The target is a DNA binding domain-containing protein of the excisionase family, from Acidaminococcaceae, and the sequence shown may be only one domain of it.

Target sequence: MNEEKNTKDSTINSEDLIYVEDVIKMFGGKITKNIIYAWIREKKLPAMKVGRRFVFSRKRVQAFMAKRLGLAS

Starting minibinder sequence: SNSYDLYDAAEMVYYAYMDVLGEEGDEDEVEKFIKKVLSGNFEDELTDILKKMSKKQLKKFYKAVEDIEELAEGNKEAQKVLKKIKKIIKKFMQ

Computed backbone of the complex, before any changes:
């Protein structure tokens, strides 16, 4: 089952847990790790550490994107 | 108890100073920096980086290190190193 992988290194599943690389893809490759790490330390985008990787909720990233796109337009 | 250790703190410090310098981070270079922090052999490299920063950039980096310190609050090893980094930055801000 997916839980035996300790979810730290699991592949993307239907629960929409994603990694930094996936966040970059969601922004169309237009952002860098620098900016994502800044959002984490500034507490603008919640993240969890699973092993050595940051993990995000896809839904929360989408909401974050919608907010920033609204501010940009 | 806490989710951020010295390795995580070092990684975040790397991306923080790359952000402040306006440079894109590199996965191979971040590993080199992390190894130097973990071995306690980072001060010369950090000093060289800080020499490139304006006073405004130094202030931004100091604040970023404070944010990282807060995230690593429960890890004494990370706290000790982050406090040392802040002390070094302050020397350049004067």

Nothing here was measured: all structures and all effects on binding are computed predictions.

What does S3A do, in the loop at the binder's N-terminus?

Result: The mutation is predicted to be neutral. Ser3 only grazes the target's Lys49, and alanine makes no lasting contact with the target. The serine hydroxyl seems to contribute little, and the starting design remains the running best.

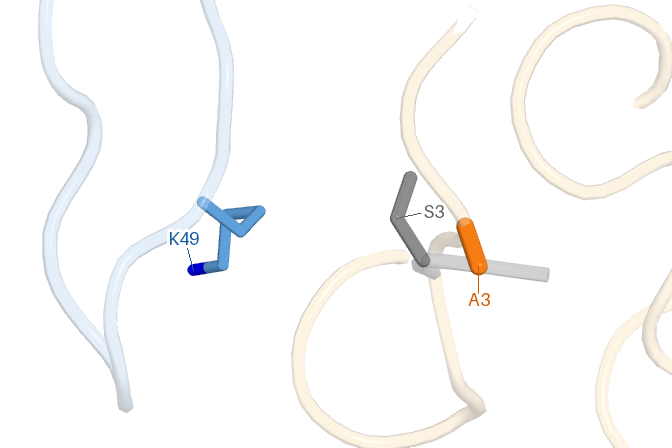
S3A beside the target's Lys49, with the old side chain in gray, the new one in orange and target residues in blue. Here and below, any dashes link polar atoms that lie close in one sampled model; the text counts only contacts that most of the models share.

What happens when Y15D puts a small acid in place of an aromatic ring on the binder's first helix?

Result: Predicted affinity falls sharply. Tyr15 lies against the target's Lys33, Asn34 and Tyr37, whereas the aspartate mutant cannot be placed reliably on the target. An acid near a lysine might look attractive, but aspartate is probably too short to cover this surface, and its charge is costly to shield from water. Tyr15 stays.

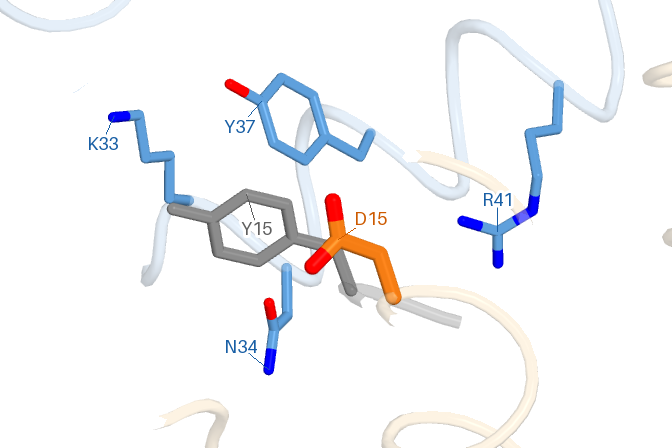
Y15D with the target's Lys33, Asn34, Tyr37 and Arg41.

How does the binder respond to E24P, in the loop between its first and second helices?

Result: This mutant is a better predicted binder. Glu24 rests against the target's Thr32, while proline just brushes the target's Asn34, so added contact does not explain the gain. Proline restricts the backbone and may help hold the loop in a shape that suits the target. E24P is carried forward as the new running best.

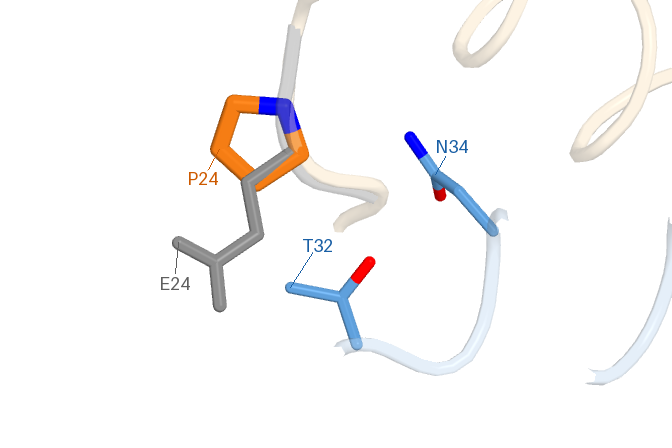
E24P with the target's Thr32 and Asn34.

What comes of A16Q, which places a longer, polar side chain on the first helix?

Result: Predicted affinity decreases. Ala16 hardly reaches the target's Arg41. Glutamine lies against the target's Ala38 and Arg41, and forms hydrogen bonds with Arg41 and the backbone of Asn34.

The surroundings change as well. The binder's Asp19 loses its salt bridge to Arg41 while Asp67 gains one, and the binder's Ile68 no longer rests against that arginine. Glutamine may be pushing Arg41 out of a favorable arrangement, a reminder that new hydrogen bonds can cost more than they return. Ala16 is kept.

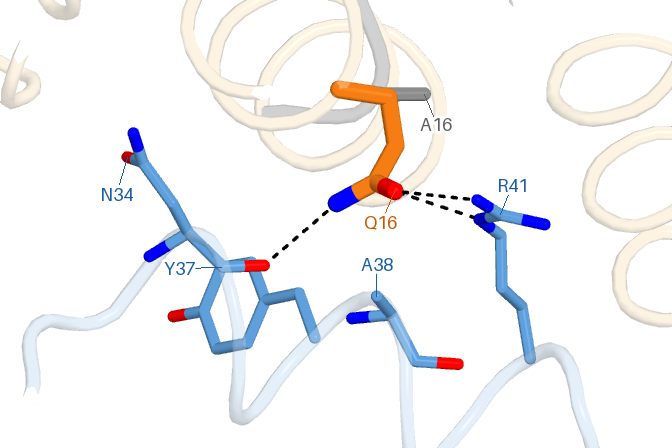
A16Q with the target's Asn34, Tyr37, Ala38 and Arg41.

Does Y4V, a smaller side chain in the N-terminal loop, change the prediction?

Result: Predicted affinity holds about level. Tyr4 leans on Lys49 and Phe54 in the target's strands, and valine keeps only a faint touch on Phe54. Elsewhere, the binder's Asp19 gains a hydrogen bond to the target's Asn34, and Pro24 settles against the target's Thr32. The binder's Met12 loses contact with the target's Ile40 and Arg41, and Gly25 loses its backbone hydrogen bond to Asn34.

These shifts may offset one another, or the ring at position 4 may simply matter little. The running best is unchanged.

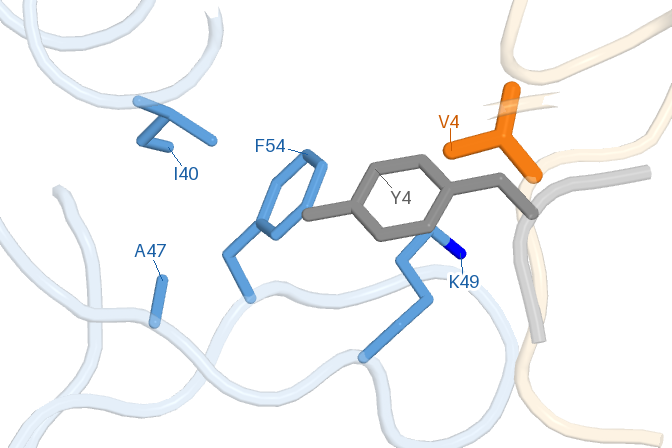
Y4V with the target's Ile40, Ala47, Lys49 and Phe54.

What about Y15R, which brings a long, positively charged side chain to the first helix?

Result: The expected binding strength is about the same. Like tyrosine, arginine lies along the target's Lys33, Asn34 and Tyr37. It adds a hydrogen bond to Asn34 but puts its positive charge near that of Lys33. A backbone hydrogen bond to Asn34 passes from the binder's Gly25 to Pro24, while the binder's Asp19 and Met12 lose their packing against the target's Asn34 and Ile40, respectively.

Set beside Y15D, this suggests that position 15 needs enough reach to cover the patch, which a long aliphatic stem and flat guanidinium group can supply. With no gain, Tyr15 remains.

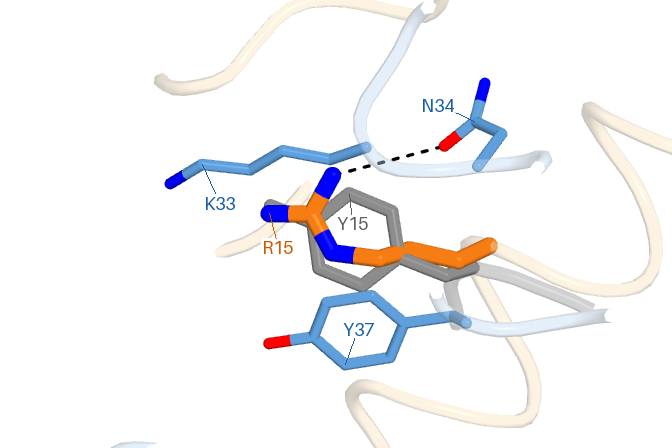
Y15R with the target's Lys33, Asn34 and Tyr37.

What is the effect of E27D, which shortens an acid on the binder's second helix?

Result: This change is predicted to be neutral. Glu27 forms a salt bridge with the target's Lys33 and also sits near the like-charged Glu21 of the target. Aspartate keeps the bridge and is no longer close to Glu21, but that relief brings no clear benefit. Either acid appears to serve, and the running best retains Glu27.

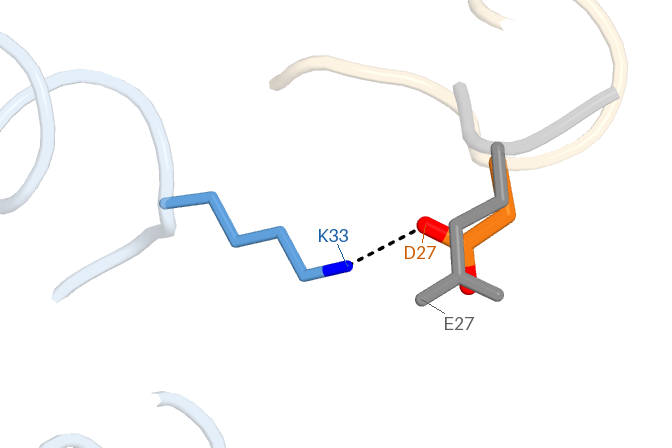
E27D with the target's Lys33.

How does M12F fare, exchanging a flexible side chain for an aromatic ring on the first helix?

Result: Predicted affinity rises. In the running best, Met12 contacts the target's Ile40, Arg41 and Phe54. Phenylalanine keeps these partners and also engages the target's Tyr37, which methionine reached in the starting design.

A broad, rigid ring plausibly fills this largely nonpolar site more fully, with aromatic neighbors to lean on and less flexibility to give up on binding. The running best now carries E24P/M12F.

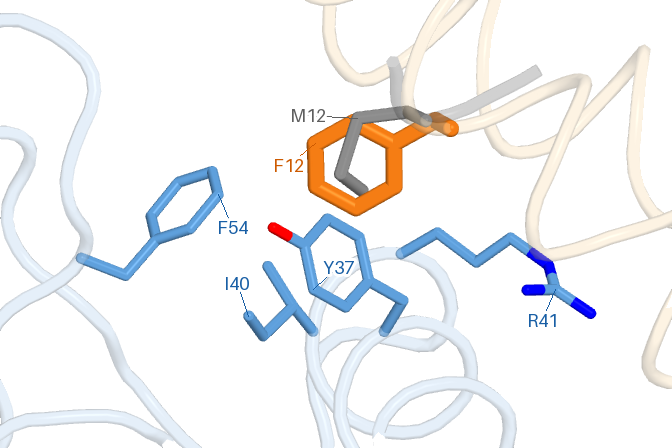
M12F with the target's Tyr37, Ile40, Arg41 and Phe54.

What if F12L puts a branched aliphatic side chain at that same position?

Result: The mutant is expected to be a weaker binder. Leucine holds on to the target's Tyr37 and Phe54 but misses Ile40 and Arg41, which phenylalanine reaches. Other binder residues adjust: Ala16 meets the target's Arg41, Leu71 meets Ile40, Tyr4 hydrogen bonds to the backbone of Ala47, and Asp67 is no longer near the like-charged Glu42.

These adjustments apparently do not make up for a less well filled site. Being hydrophobic seems insufficient here without the right size and shape, and Phe12 stays.

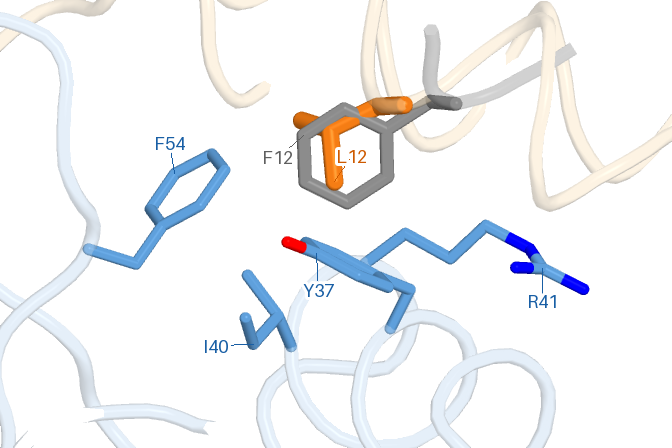
F12L with the target's Tyr37, Ile40, Arg41 and Phe54.

Does L71M, on the binder's fourth helix, make a difference?

Result: Predicted affinity is essentially unchanged. Leucine and methionine both rest against the target's Arg41. In the mutant, the binder's Ile68 loses contact with that arginine, and the binder's Asp67 is no longer close to the target's Glu42. Either nonpolar side chain seems able to flank the arginine's aliphatic stem, and Leu71 is retained.

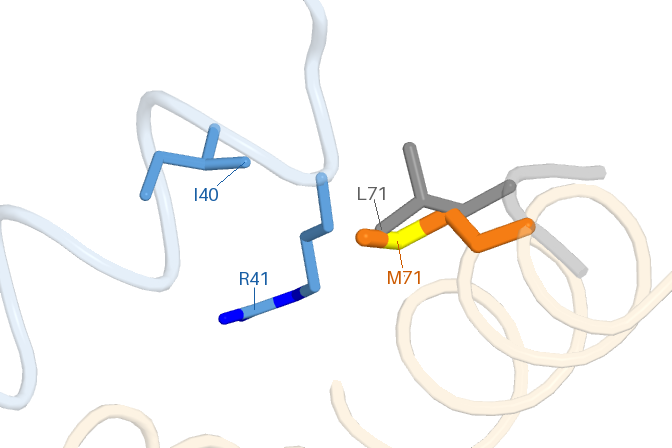
L71M with the target's Ile40 and Arg41.

What follows from D8T, which replaces an acid on the first helix with an uncharged polar residue?

Result: The mutation is predicted to be strongly deleterious. Asp8 lies against the target's Lys49 and forms salt bridges with both Lys49 and Arg52. With threonine there, no dependable binding arrangement emerges. A hydroxyl can make hydrogen bonds but cannot balance positive charge, so the carboxylate is likely an anchor for this end of the interface. Asp8 is kept.

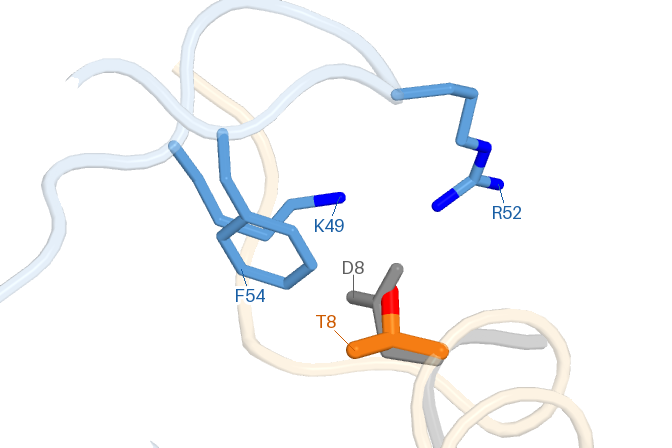
D8T, overlaid on the earlier design's pose, with the target's Lys49, Arg52 and Phe54.

What does Y15F do by removing just the hydroxyl from this first-helix tyrosine?

Result: There is no appreciable change in predicted affinity. Phenylalanine covers the target's Lys33, Asn34 and Tyr37 just as tyrosine does. Together with the arginine and aspartate mutants, this points to side-chain bulk and reach as what counts, with the hydroxyl dispensable. The running best keeps Tyr15.

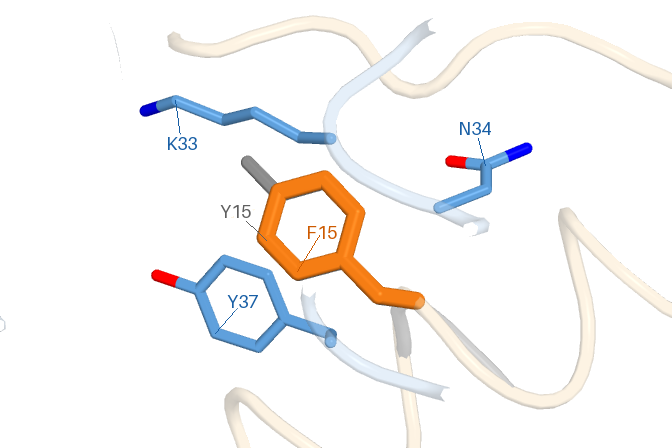
Y15F with the target's Lys33, Asn34 and Tyr37.

How does M18F, another exchange of methionine for phenylalanine on the first helix, turn out?

Result: This mutant is a much poorer predicted binder. Both side chains only skim the target's Asn34, so the contacts do not account for the drop. One possibility is that the rigid ring disturbs the binder's own packing. A substitution that suits one position need not suit another, and Met18 stays.

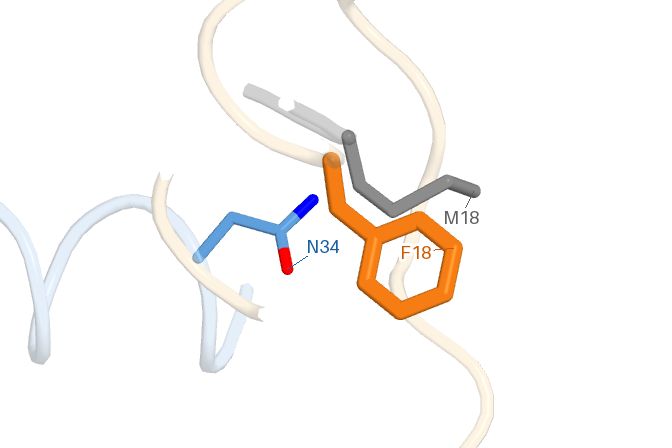
M18F with the target's Asn34.

What happens when D8R reverses the charge at position 8 of the first helix?

Result: Predicted affinity decreases steeply. The aspartate that pairs with the target's Lys49 and Arg52 is gone, and the mutant has no trustworthy placement on the target. Arginine would bring bulk and positive charge to an already positive patch. Since uncharged threonine also fares very badly, losing the acid may be enough to explain the result, even without repulsion. Asp8 remains.

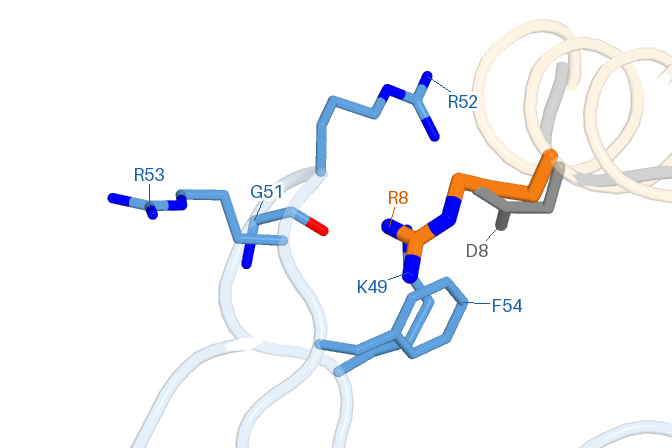
D8R, overlaid on the earlier design's pose, with the target's Lys49, Gly51, Arg52, Arg53 and Phe54.

What is the outcome of E23V, in the binder loop that follows the first helix?

Result: The mutation is predicted to be beneficial. Glutamate and valine make the same backbone hydrogen bond to the target's Asn34, and the difference appears next door, where the binder's Pro24 now rests against the target's Thr32.

Valine's branched side chain may favor a loop shape that seats the proline better. That contact also appears with the neutral Y4V, however, so it may not be the whole explanation. The running best becomes E24P/M12F/E23V.

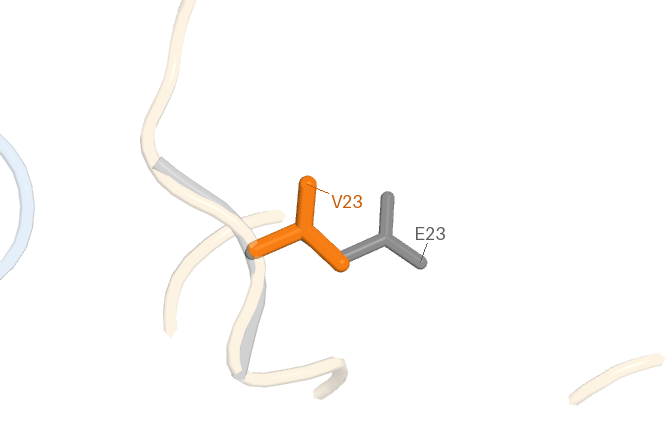
E23V, with no target residue near enough to be drawn.

How does F12L behave now that the binder also carries Val23?

Result: Predicted affinity falls again. Leucine once more contacts the target's Tyr37 and Phe54 while giving up Ile40 and Arg41. The binder's Ala16 reaches the target's Arg41, Leu71 picks up Ile40 and Lys43, and Asp67 is no longer near Glu42. The same loss in both backgrounds strengthens the inference that the larger ring fits this site better, and Phe12 is retained.

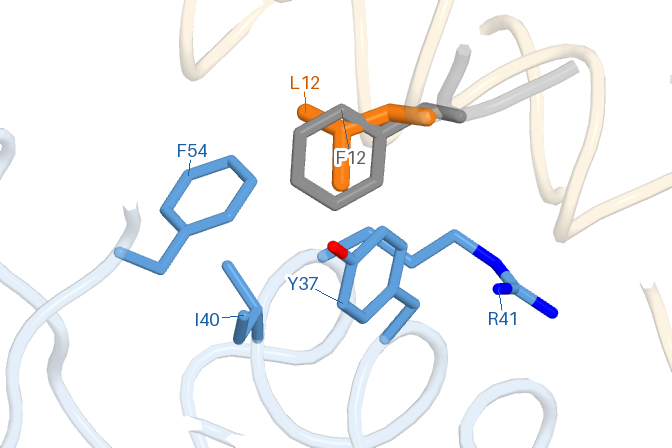
F12L in the Val23 background, with the target's Tyr37, Ile40, Arg41 and Phe54.

What does E27S do, placing a small, uncharged side chain on the second helix?

Result: The mutant is expected to be a far weaker binder. Serine cannot reproduce the salt bridge from Glu27 to the target's Lys33, and the way the mutant sits on the target becomes uncertain. Removing the charge should also end any repulsion from the target's Glu21, but that evidently does not compensate. Because aspartate is tolerated, the negative charge appears to matter more than side-chain length. Glu27 stays.

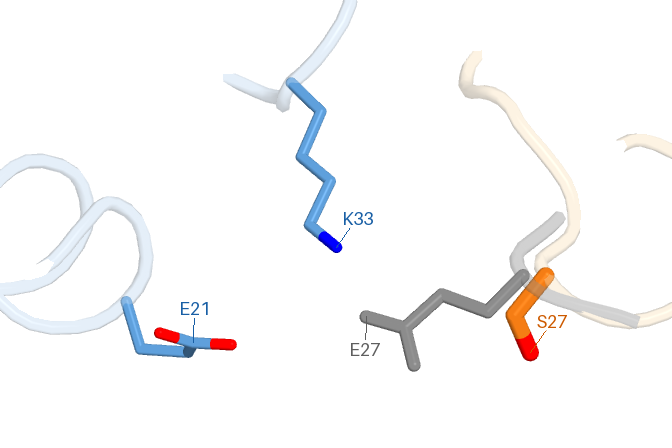
E27S, overlaid on the earlier design's pose, with the target's Glu21 and Lys33.

The best design overall is E24P/M12F/E23V, a far better predicted binder than the starting design, with a confidently modelled interface.

Final sequence: SNSYDLYDAAEFVYYAYMDVLGVPGDEDEVEKFIKKVLSGNFEDELTDILKKMSKKQLKKFYKAVEDIEELAEGNKEAQKVLKKIKKIIKKFMQ

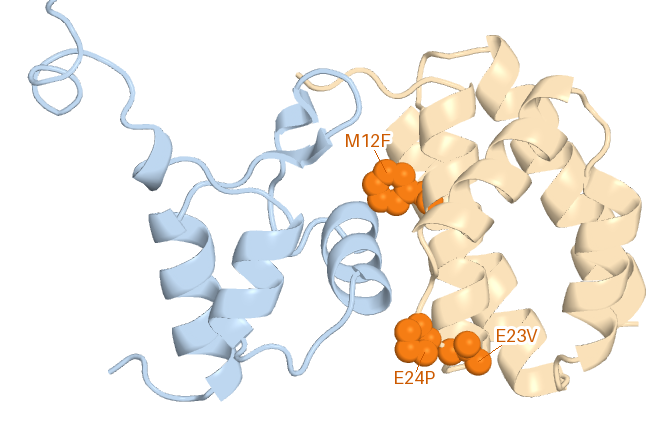
The whole final complex, with the target in pale blue, the binder in pale orange and the side chains that differ from the start as orange spheres.

Against this target, the predictions favor a binder that combines well-placed acids with large packing side chains. Position 8 calls for its aspartate, facing the target's Lys49 and Arg52, and position 27 for either acid, facing Lys33. Between these anchors, phenylalanine at position 12 does better than methionine or leucine against the target's Tyr37, Ile40, Arg41 and Phe54. Position 15 accepts tyrosine, phenylalanine or arginine across the target's Lys33, Asn34 and Tyr37. Valine at 23 and proline at 24 are favored in the loop beside the target's Thr32 and Asn34, possibly for the shape they give it.

Positions 3, 4 and 71 tolerate the substitutions tried. The binder's Asp5, Tyr7, Glu11, Asp19, Ala64, Asp67, Ile68 and Glu70 also meet the target in the model, but their importance is untested. The predictions argue against removing the negative charge at 8 or 27, and against leucine at 12, aspartate at 15, phenylalanine at 18 and glutamine at 16, where a small residue seems to leave the target's Arg41 better placed.